Student: How does a small helical binder grip a surface crowded with lysines and arginines, yet interspersed with acidic, aromatic and aliphatic side chains? The target is a DUF3795 domain-containing protein from Bacillota, possibly just one domain of it.

Target sequence: MKKNDLLRLIAPCGLLCYTCDAMKDGVINKAAKRLLYVLGSYDSFLESSPEARPISEKYSSFKEVLEYLANVKCNGCREDRCLKTNCFVPECTQNHNILFCYECKDFPCDRTGFSDDLKEKWIRKNKKIEEIGIEKFFEEEKDLPHYSS

Starting 94-residue minibinder: HFFHEESEDFEEFLEEILELLVEDPEEVIAIFDEMSRMESINLLFDLGEYLEEEGNDEAAHLVWAAIDKLMKADDDESRELIAAFLRVLAEKLQ

Tutor: It must balance charge pairing against the cost of shedding water. Every structure and binding effect here is computed, not measured.

Student: The first round makes the binder replacement D68E. What's that likely to do to binding?

Tutor: Likely diminish it. Glutamate lengthens this helix 4 acid, but neither version has a reliable placement on the target, so contacts can't explain why. The start remains the working design.

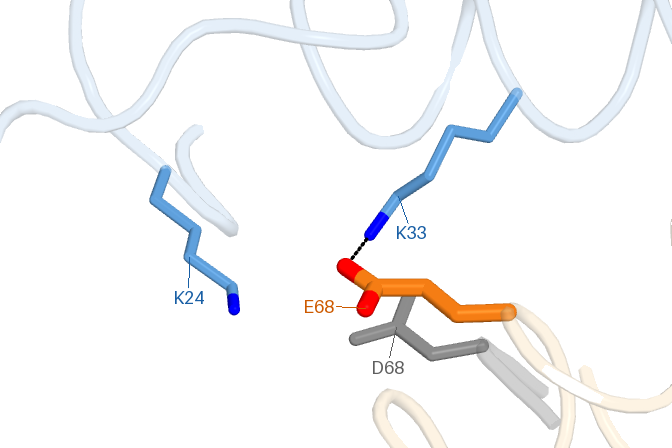
D68E near target K24 and K33, with the old side chain gray, the new one orange and target residues blue. Each close-up shows one of several predicted models, with close polar atoms joined by dashes; the description keeps to bonds found in a majority of the models.

Student: With E34G, M38K and H61R, does the binder gain or lose affinity?

Tutor: It gains predicted affinity and becomes the working design, now with a credible placement. G34 in helix 2 makes no stable contact, K38 in helix 3 grazes target Y37, and R61 in helix 4 lies against target R8 despite their shared charge. No single replacement can take the credit.

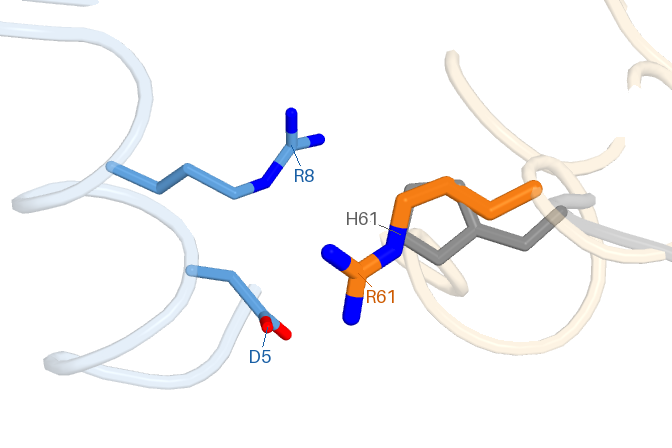
H61R with target D5 and R8.

Student: Give me a call on I41V with R61S: keep, cut, or indifferent?

Tutor: Indifferent; predicted binding is about flat, so neither is adopted. In helix 3, valine meets target Y37 as isoleucine does. Serine abandons target R8, and binder D57 loses its salt bridge there. Meanwhile binder R37 hydrogen-bonds to target Y37, and binder M71 meets target L36. These shifts may cancel.

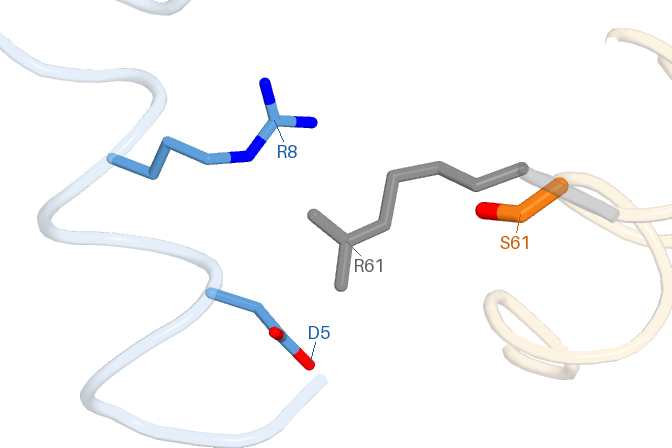
R61S with target D5 and R8.

Student: Do F3Y, E52Q and E58K together raise, lower, or preserve binding?

Tutor: They lower predicted binding, and the placement becomes uncertain. Beforehand, binder F3 has no stable contact, E58 brushes target K2, and E52 in helix 3 hydrogen-bonds to target Y18 and pairs with target K30. Removing acids near lysines plausibly hurts, though the effects aren't separated.

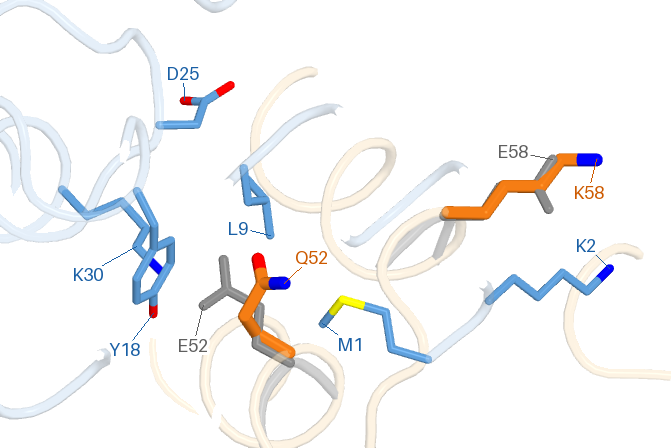
E52Q and E58K with target residues including K2, Y18 and K30.

Student: What are I41L and F45D likely to do?

Tutor: Likely diminish binding greatly, leaving no dependable placement. In the working design's helix 3, I41 rests against target Y37 and F45 against target R34. Either the reshaped aliphatic side chain or the missing ring could be responsible.

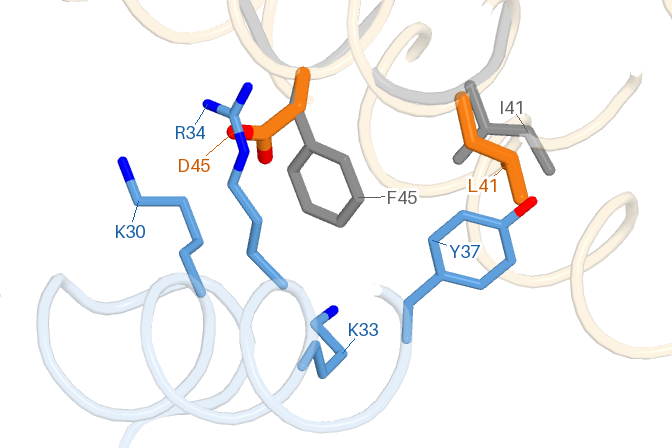
F45D and I41L laid onto the earlier pose, with target K30, K33, R34 and Y37.

Student: Does D68Q gain or lose affinity?

Tutor: It loses a great deal of predicted affinity, along with a reliable placement. Binder D68 forms salt bridges with target K24 and K33, despite target D25 nearby. Neutral glutamine cannot supply that charge. Since glutamate also fares worse, albeit in the starting design, length may matter too.

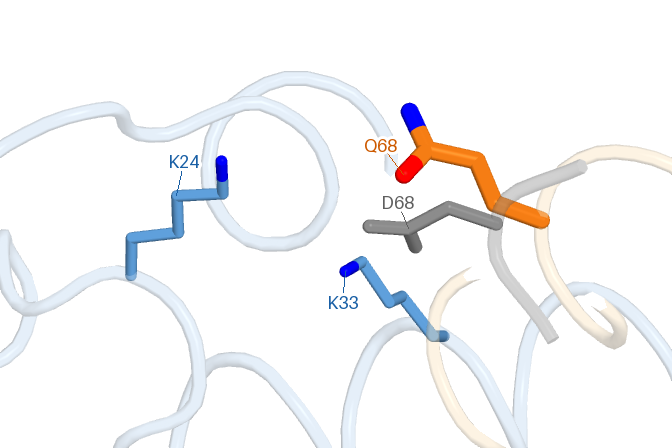
D68Q with target K24 and K33.

Student: F45D alone: keep, cut, or indifferent?

Tutor: Cut; predicted binding worsens sharply and the placement is uncertain, even without I41L. An acid near target R34 sounds attractive, but arginine also offers a flat guanidinium and a hydrocarbon stem, which phenylalanine presumably covers better.

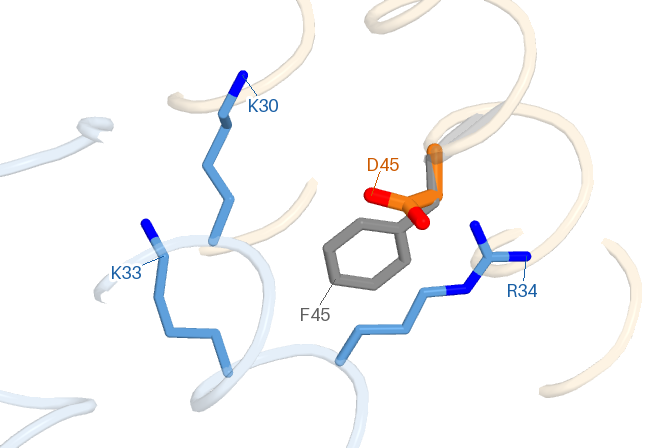
F45D laid onto the earlier pose, with target K30, K33 and R34.

Student: Do F45V and G55K raise, lower, or preserve binding?

Tutor: They lower it steeply in the prediction, with no trustworthy placement. Valine, though hydrophobic, may be too small to cover target R34. But the binder's loop residue G55, which skims target M1, also changes and could share the blame.

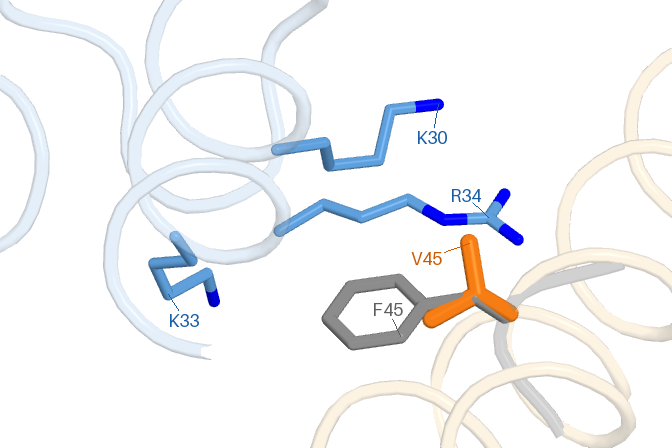
F45V laid onto the earlier pose, with target K30, K33 and R34.

Student: What's D57K likely to do?

Tutor: Likely diminish binding severely; the placement becomes unreliable. Binder D57 in helix 4 touches target M1 and the like-charged D5, and forms a salt bridge with target R8. Lysine probably turns that attraction into repulsion.

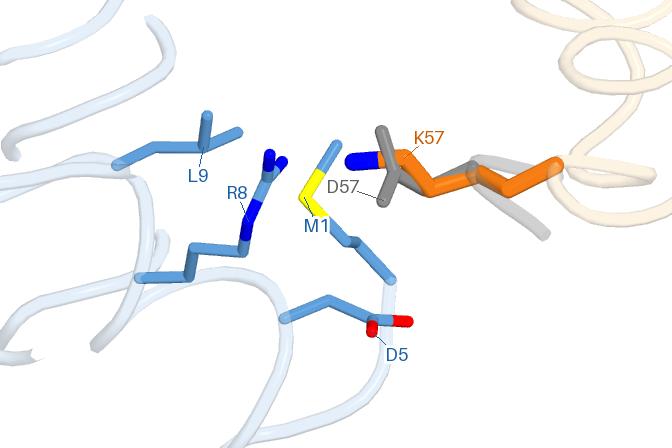
D57K with target M1, D5, R8 and L9.

Student: Does the S7P and N42L variant gain or lose affinity?

Tutor: It gains predicted affinity, and both enter the working design. Binder position 7 in helix 1 has no lasting contact either way. In helix 3, N42 gives up a backbone hydrogen bond with target R34, while leucine settles against target Y37. Binder E52 also rests against target Y18. Covering tyrosine rings may help, but proline's contribution isn't excluded.

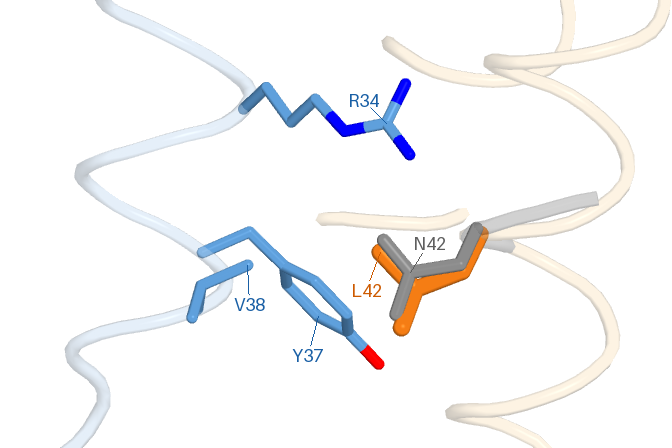
N42L with target R34, Y37 and V38.

Student: Your call on D57Y?

Tutor: Keep; predicted binding improves, so it joins the working design. The salt bridge to target R8 goes, but tyrosine retains target M1 and D5 and reaches L9, Y18 and F138. Binder E58 also pairs with target K2. So an acid isn't required here: a neutral ring apparently fills a hydrophobic patch without lysine's charge conflict.

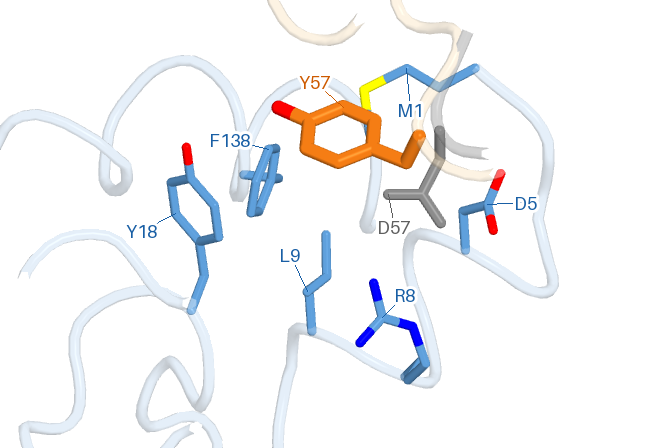
D57Y with target M1, D5, R8, L9, Y18 and F138.

Student: Do F13Y and K38Y raise, lower, or preserve binding?

Tutor: They roughly preserve predicted binding, and neither is carried forward. Binder position 13 in helix 1 makes no steady contact either way. Binder K38 already leans against target Y37, and tyrosine does likewise without evident benefit.

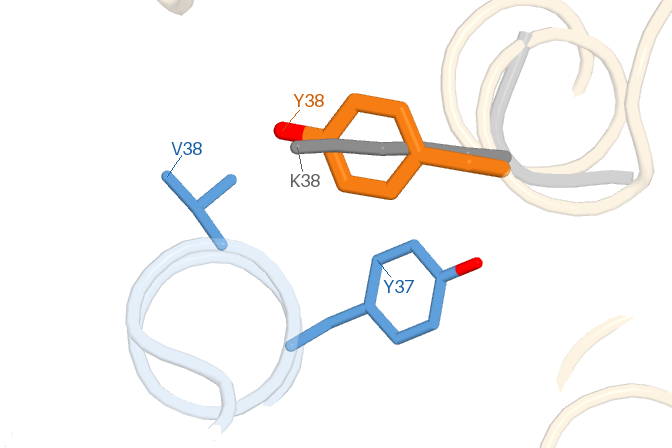
K38Y with target Y37 and V38.

Student: What's K38Y with W64F likely to do?

Tutor: Likely diminish binding. Binder Y38 still meets target Y37, and F64 in helix 4 touches target D25 and K30, as tryptophan does. Yet binder E49 and E58 lose their salt bridges to target K30 and K2, and binder Y57 leaves target Y18. The previous round makes the smaller ring the likelier cause, perhaps by shifting the fit, but W64F isn't tested alone.

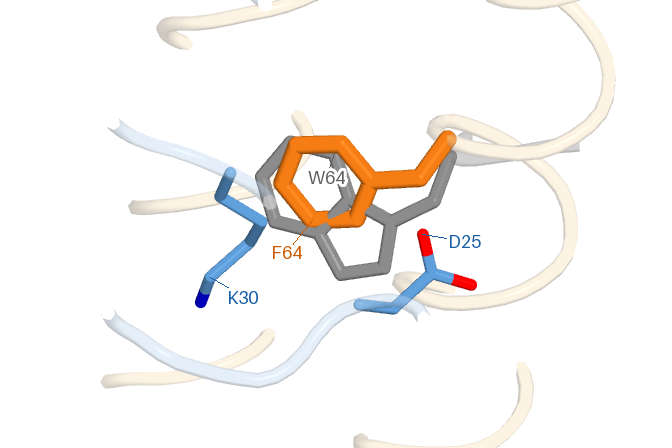
W64F with target D25 and K30.

Student: With R37L and K92Y, is affinity gained or lost?

Tutor: Gained, by prediction, and the working design takes both. Binder position 37 in helix 3 only grazes target Y37 before and after, while position 92 in helix 5 has no stable contact. Shedding positive charge might suit this basic surface, but the contacts don't explain the gain.

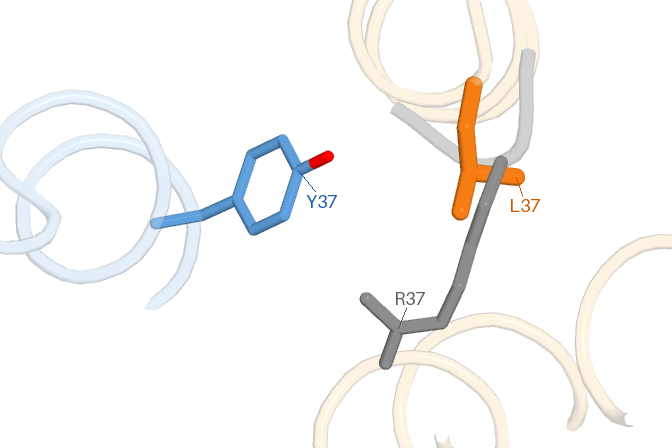
Binder R37L with target Y37.

Student: E52D: keep, cut, or indifferent?

Tutor: Cut; predicted binding worsens. Aspartate retains the salt bridge to target K30 but loses glutamate's close fit against it and the hydrogen bond to target Y18. Binder Y57 also slips off Y18. The shorter acid apparently cannot reach both partners.

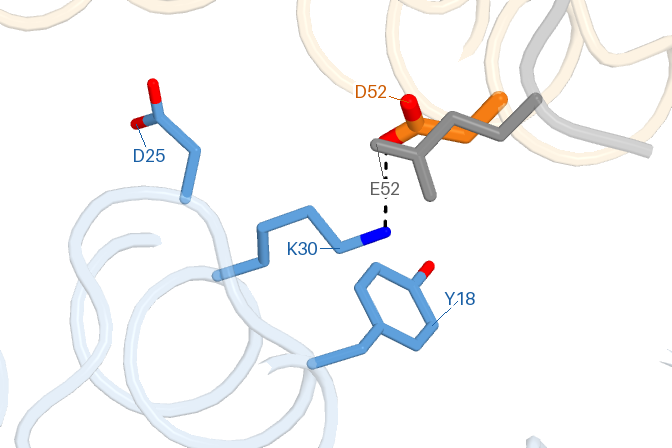
E52D with target Y18, D25 and K30.

Student: Which design is best overall?

Tutor: The one carrying S7P, E34G, R37L, M38K, N42L, D57Y, H61R and K92Y. Its predicted binding far exceeds the start's, and its modelled interface is confident.

Final sequence: HFFHEEPEDFEEFLEEILELLVEDPEEVIAIFDGMSLKESILLLFDLGEYLEEEGNYEAARLVWAAIDKLMKADDDESRELIAAFLRVLAEYLQ

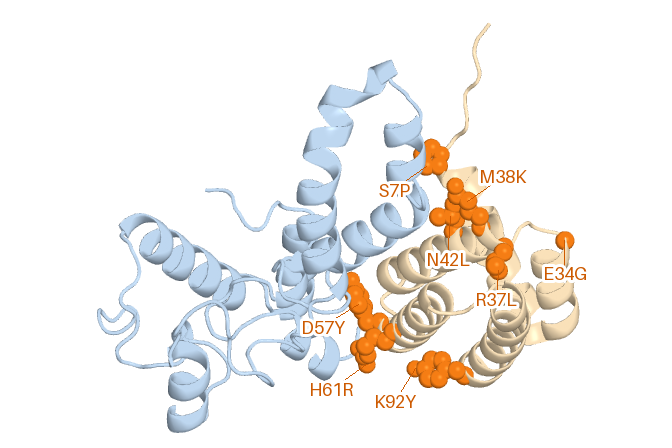
The final complex, with the target pale blue, the binder pale orange and side chains differing from the start as orange spheres.

Student: So what does this target want from a binder?

Tutor: The predictions favor rings and well-placed acids on binder helices 3 and 4. F45 covers target K33 and R34, Y57 spans the patch around target L9, Y18 and F138, and W64 lies against target D25 and K30. Binder K38, I41, L42 and M71 surround target Y37 with hydrocarbon, and positions 38 and 41 seem to tolerate some variation.

Among the binder's acids, D68 pairs with target K24 and K33, while E52 is long enough to link target Y18 and K30. Binder D46, E49 and E58 add salt bridges to target R34, K30 and K2, respectively.

The predictions discourage aspartate at binder position 45, lysine at 57, neutralizing D68 and shortening E52. Less certainly, they also disfavor shrinking the hydrophobic side chains at 45 and 64.